# Side-chain requirements of a minibinder against the MRH domain of OS-9

Target, the MRH domain of protein OS-9 from Bos taurus: APCLLKTKDWWTYEFCYGRHIQQYHMEDSEIKGEVLYLGYYQSAFDWDDETAKASKQHRLKRYHSQTYGNGSKCDLNGRPREAEVRFLCDEGAGISGDYIDRVDEPLSCSYVLTIRTPRLCPH

Starting design, a helical minibinder of 74 residues: GAPREVRRLARRLKRGEITPKEFVKEVMEILKRASPEEAEEHLAYLKRKVEEGVMSESTLHPILRIYREMKRRQ

The site on the target combined strand residues, including W11, L36 and R81, with loops bearing W10, L76, S108, C109 and the acidic D9, E34, D75 and E105. Binder helix 2 lay against the target's D9 and W10, while helix 4 supplied most of the other contacts. Every structure and binding outcome described here was computed, and none was measured.

Each step made one or two substitutions in the incumbent, the best design up to that point, and was judged against it.

## Helices 2 and 3 and the start of helix 4

The first step paired K25Y with S58K, and the modelled interaction became far weaker. On the binder, K25 of helix 2 had only grazed target E27, whereas S58 of helix 4 had made backbone hydrogen bonds with target W11 and E105 and a further hydrogen bond to E105. The variant could not be placed reliably on the target. Loss of the small serine seemed the likelier cause, although the substitutions were not separated.

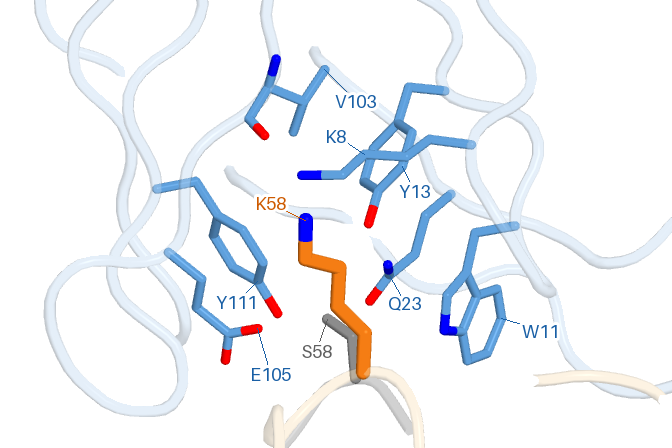
S58K, overlaid on the earlier design's pose, with the old side chain in gray, the new one in orange and target residues including W11, Y13 and E105 in blue. Each close-up shows one of several predicted models, with close polar atoms joined by dashes; only those that persist from model to model count as bonds in the text.

E57D was predicted to diminish binding sharply. The binder's glutamate had rested against target L76, S108 and C109 and formed a salt bridge with R81, but with aspartate no dependable complex emerged. Since aspartate keeps the charge and is shorter by a methylene group, reach probably mattered here.

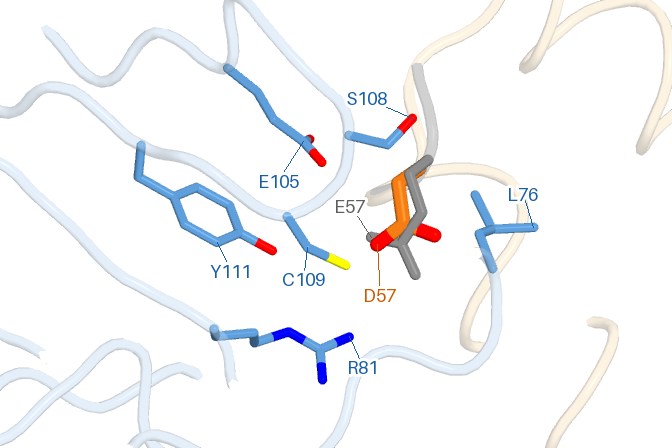
E57D beside target L76, R81, S108 and C109.

With K21D, in helix 2, predicted affinity decreased greatly. The lysine had lain against target W10, and the variant had no well-defined position on the target. Aspartate lacks the long aliphatic stem that can cover an indole ring, and it may also have brought unwelcome negative charge to an acidic site.

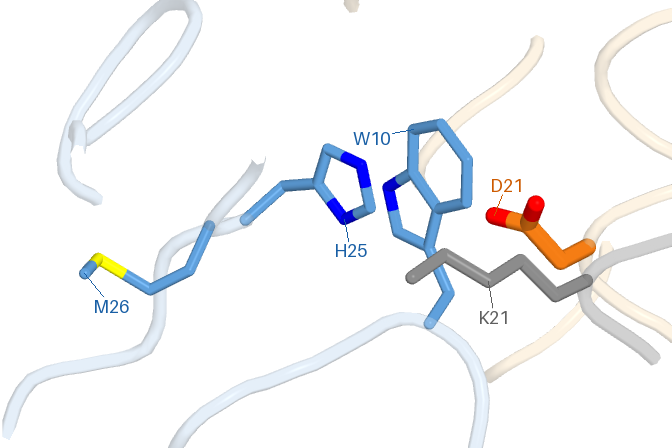
K21D with target W10, H25 and M26.

V50K, in helix 3, made the modelled interaction much weaker. The valine had made only glancing contact with target L76 and S108, so the contacts did little to explain why the binding mode became uncertain. A long, charged side chain may have disturbed the binder's own packing.

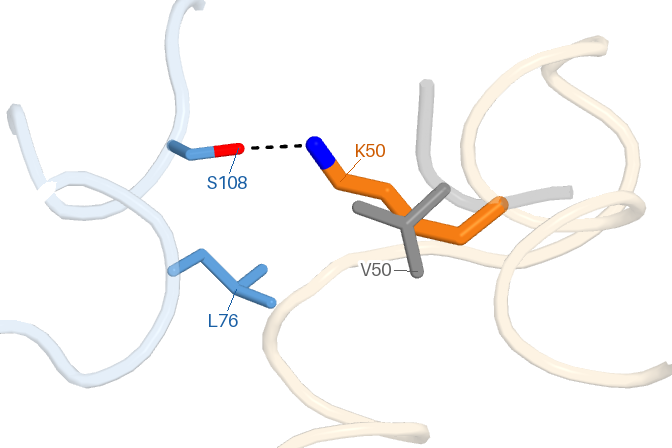
V50K near target L76 and S108.

The next step, P62S, brought a large decrease in predicted affinity. This helix 4 proline had nestled against the adjacent target tryptophans W10 and W11, and no convincing arrangement was found without it. Proline rings stack well on aromatic faces, a role that a small hydroxyl side chain would presumably fill poorly.

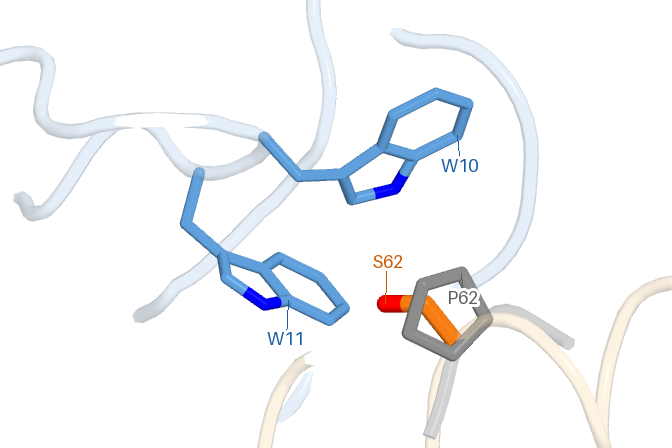
P62S, superimposed on the earlier design's pose, with target W10 and W11.

Under E57L, the modelled interaction grew far weaker, and the binder's placement was unresolved. Leucine could in principle have kept the packing against target L76, but it could not form the salt bridge with R81. Taken with E57D, this suggested that neither charge nor nonpolar bulk was sufficient alone.

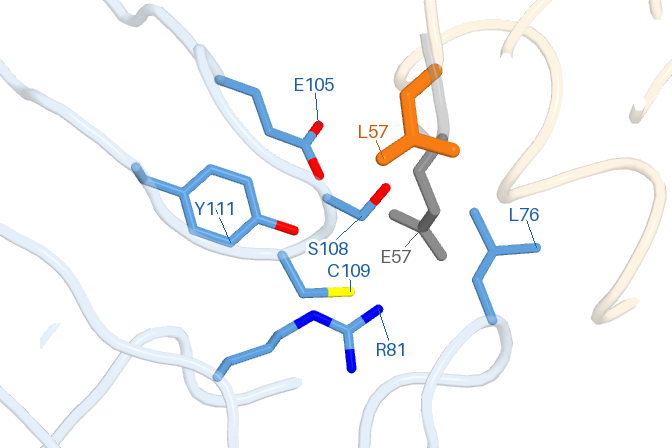
E57L among target L76, R81, E105 and C109.

P62H was predicted to diminish binding severely. Histidine offered a different ring to target W10 and W11, yet yielded no trustworthy complex. As both a small polar residue and a larger aromatic one had failed, the position appeared to depend on proline's compact shape or on the backbone geometry it imposes. The starting design remained the incumbent.

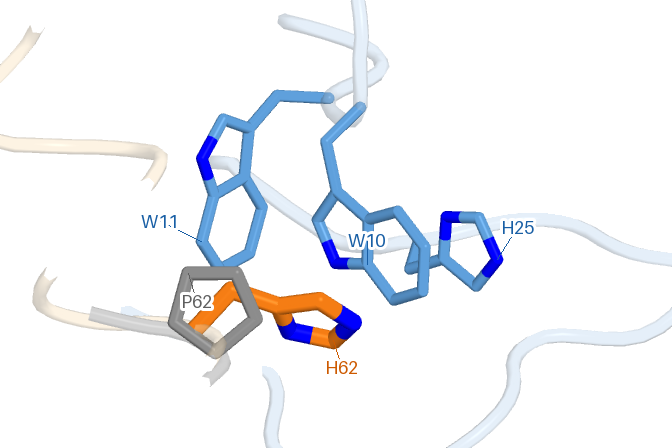
P62H, laid over the earlier design's pose, with target W10, W11 and H25.

## Along helix 4 and its neighbouring helices

L43I and R65Q were introduced together, and predicted affinity increased greatly. Binder position 43, in helix 3, had no persistent contact with the target before or after. At position 65, in helix 4, the arginine's salt bridge with target E34 gave way to glutamine packing against the same residue. Exposed salt bridges often contribute little once desolvation and the ordering of a flexible side chain are paid for, so a shorter, neutral amide may have fitted better. An internal effect of I43 could not be excluded, however, and both substitutions were carried forward in the new incumbent.

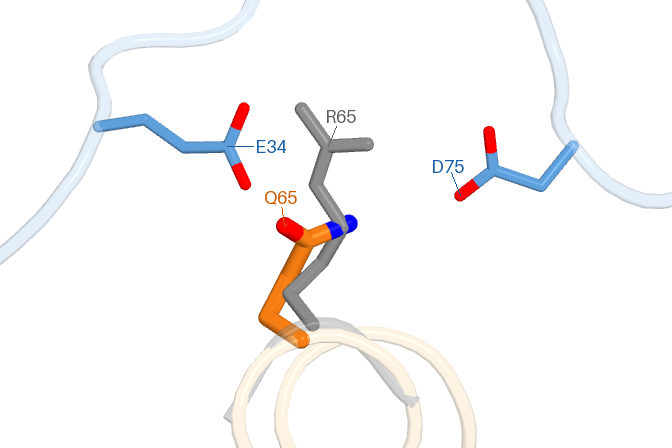
R65Q with target E34 and D75.

On this background, S58W left the modelled interaction much weaker. The serine had still been hydrogen-bonded to target W11 and E105, whereas the tryptophan variant could not be positioned with any certainty. An indole was probably too large for a space bordered by the target's W11, Y13 and Y111.

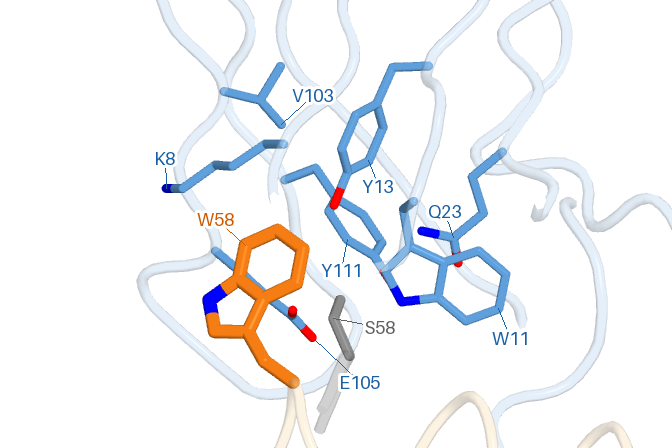
S58W among target W11, Y13, E105 and Y111.

Combining M28L with S58M decreased predicted affinity steeply. In the incumbent, M28 of helix 2 had leaned on target W10 while S58 held its hydrogen bonds, and the variant gave no reliable binding mode. Methionine has no hydroxyl to offer at position 58, and leucine has less reach at position 28, so either change could have contributed.

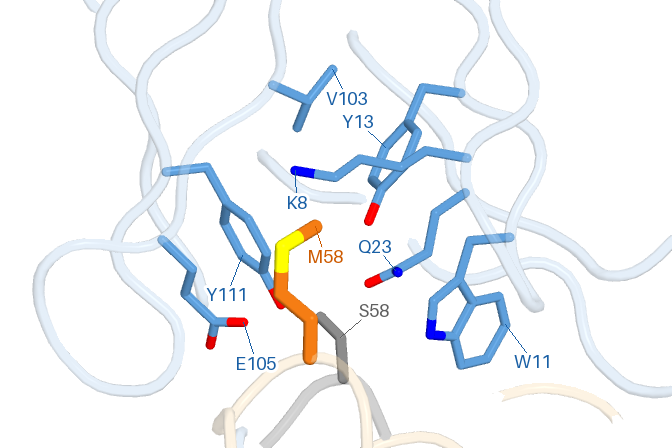
S58M with target W11, Y13, Q23 and E105.

K25E together with S58E was predicted to diminish binding greatly. Binder K25 had by now been lying against target W10 and forming a salt bridge with E27, and its replacement set one acid beside another. Binder E58 exchanged the serine's hydrogen bonds for a salt bridge with target K8 and a hydrogen bond to Y13, but sat near the negative D9. Among other rearrangements, binder E57 lost its salt bridge with target R81. The new polar contacts apparently could not offset these losses and the added repulsion, though the cost could not be assigned to either substitution.

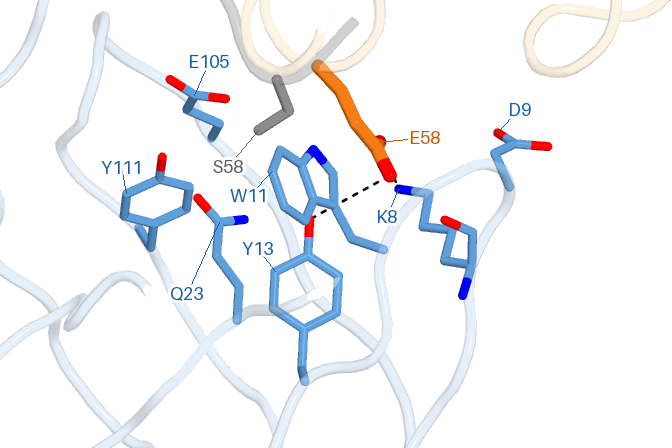
S58E beside target K8, D9, Y13 and E105.

H61Q, in helix 4, made the modelled interaction stronger. Glutamine preserved the histidine's packing on target W11 and L36, while the hydrogen bond moved from target E34, its partner in the incumbent, to D75. Binder K47 and L64 gained packing against target L76 and D75 respectively, as binder L60 and R68 lost theirs. The flexible amide may have engaged this loop more comfortably without giving up the hydrophobic strand surface. The variant became the incumbent.

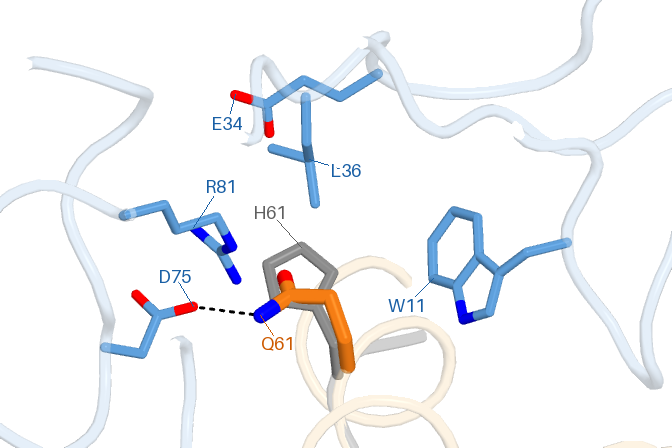
H61Q with target W11, E34, L36 and D75.

I66L was predicted to boost binding and was retained as well. Neither residue at this helix 4 position touched the target consistently, so the contacts offered no explanation. Leucine generally suits helices better than the β-branched isoleucine, and it may have steadied the main binding helix.

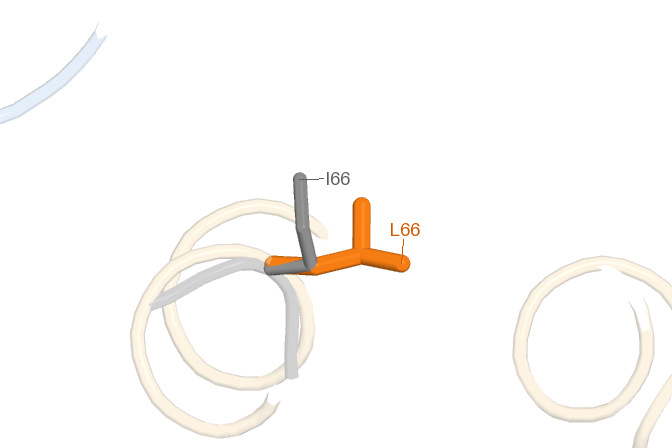
I66L on the binder, with no target residue near enough to be drawn.

## Helix 4 opposite target E105 and E34

When E57Y was combined with S58E, predicted affinity decreased by a wide margin. The tyrosine spread over target C74, L76, E105, S108 and C109 but gave up the salt bridge with R81. Binder E58 kept the backbone hydrogen bonds and reached target K8 and Y13, yet it lost the serine's additional bond to E105 and placed its charge close to both D9 and E105. Binder K47 and V50 also came away from target L76. Broader packing seemed a poor exchange for well-matched polar contacts, although the two effects were not separated.

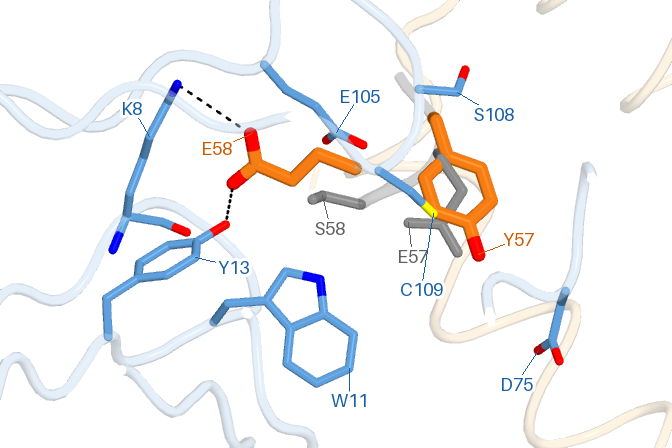
E57Y and S58E with target K8, Y13, E105, S108 and C109.

The modelled interaction became far weaker with Q65L. In the incumbent, the glutamine had rested on target E34 and hydrogen-bonded to its backbone, whereas leucine merely brushed W11, E34 and L36. Helix 2 loosened too, with binder K21 leaving target D9 and binder K25 and M28 leaving W10. The amide's hydrogen bond may therefore have helped to seat the whole binder.

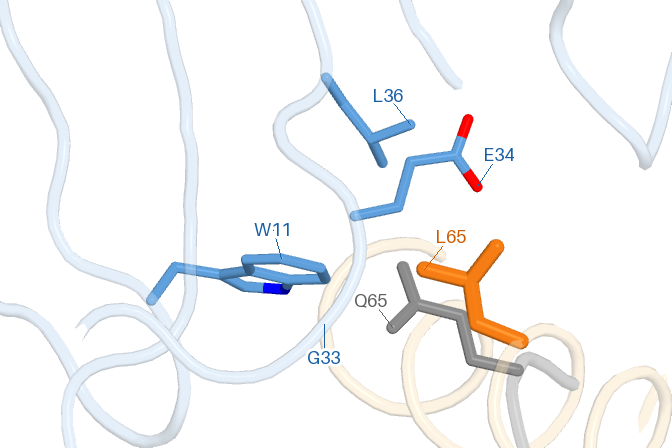
Q65L near target W11, G33, E34 and L36.

K21G and Q65I together were predicted to diminish binding heavily. Glycine retained only a trace of the lysine's contact with target W10 and none with D9, and it tends to destabilize helices. Isoleucine settled against target W11 and L36 but could not bond to the E34 backbone. Both substitutions were plausible liabilities, given the earlier results at these positions.

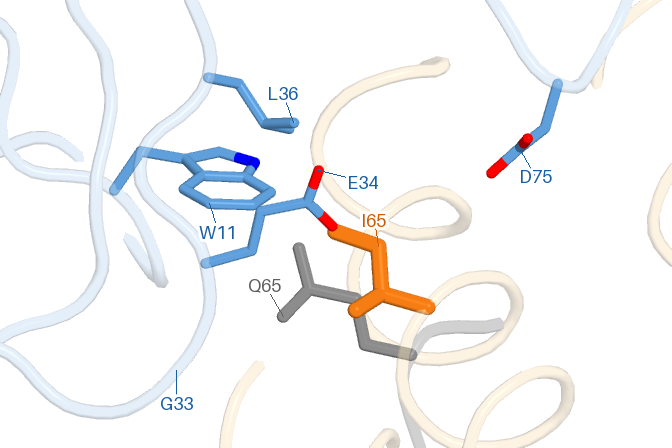
Q65I with target W11, E34, L36 and D75.

Q65H produced a large decrease in predicted affinity. Histidine lay against target W11, E34 and L36 without reproducing the backbone hydrogen bond, and the binder shifted on the site. Binder K25 gained a salt bridge with target E27 and binder E57 bonded to target S108, but binder K21, M28 and K47 lost their packing on target D9, W10 and L76 respectively. Polarity alone seemed insufficient, which pointed to the particular geometry of glutamine.

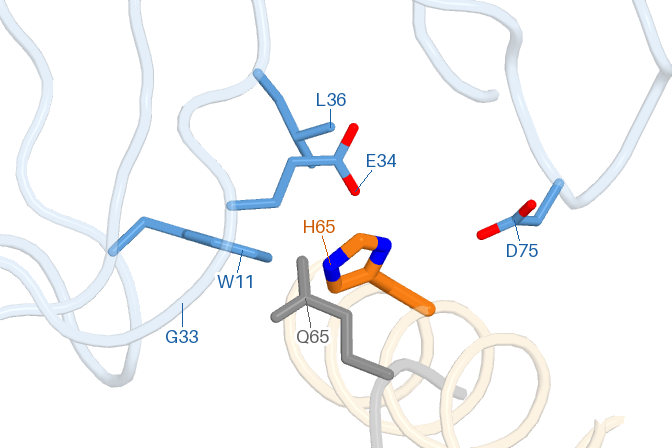
Q65H beside target W11, G33, E34 and L36.

With S58H, the modelled interaction was much weaker. The serine's hydrogen bonds to target W11 and E105 gave way to a complex too uncertain to interpret. Every replacement tried at this position, alone or in a pair, had been larger than serine, so the results were consistent with a tight space suited to a small hydrogen-bond donor.

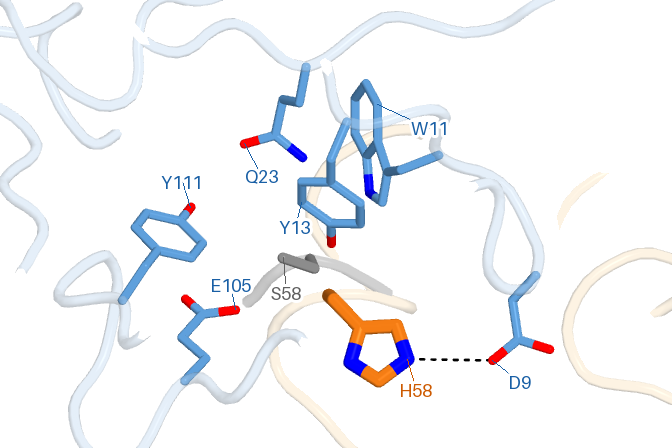
S58H among target W11, Y13, E105 and Y111.

## The interface as a whole

The best design overall carried L43I, H61Q, R65Q and I66L. Its interface was modelled with confidence, and its predicted affinity was far higher than that of the starting design.

Final sequence: GAPREVRRLARRLKRGEITPKEFVKEVMEILKRASPEEAEEHIAYLKRKVEEGVMSESTLQPILQLYREMKRRQ

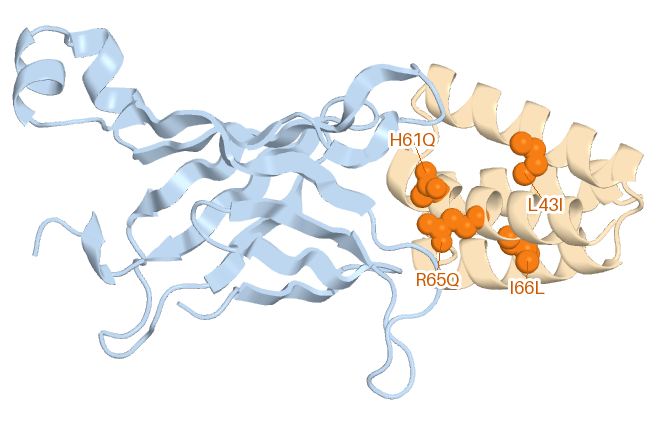
The whole final complex, with the target in pale blue, the binder in pale orange and the side chains that differ from the start as orange spheres.

The predictions favored a binder anchored by the start of helix 4: a glutamate at 57 long enough to reach target R81, a small serine at 58 bonded to target E105, and a proline at 62 against target W10 and W11. On helix 2, binder K21, V24, K25 and M28 covered target W10 with aliphatic surface, while K47 and V50 on helix 3 met target L76.

Further along helix 4, the predictions preferred neutral amides, with binder Q61 bonding to target D75 and binder Q65 to the backbone of target E34. Binder R68, which was never varied, paired with both of those acids. Away from the contact surface, leucine was favored at 66, while isoleucine at 43 was never assessed alone. The changes to avoid, on these predictions, were larger residues at 58, replacement of E57 or P62, a lysine at 50, hydrophobic or aromatic residues at 65, and new acidic side chains facing this already acidic site.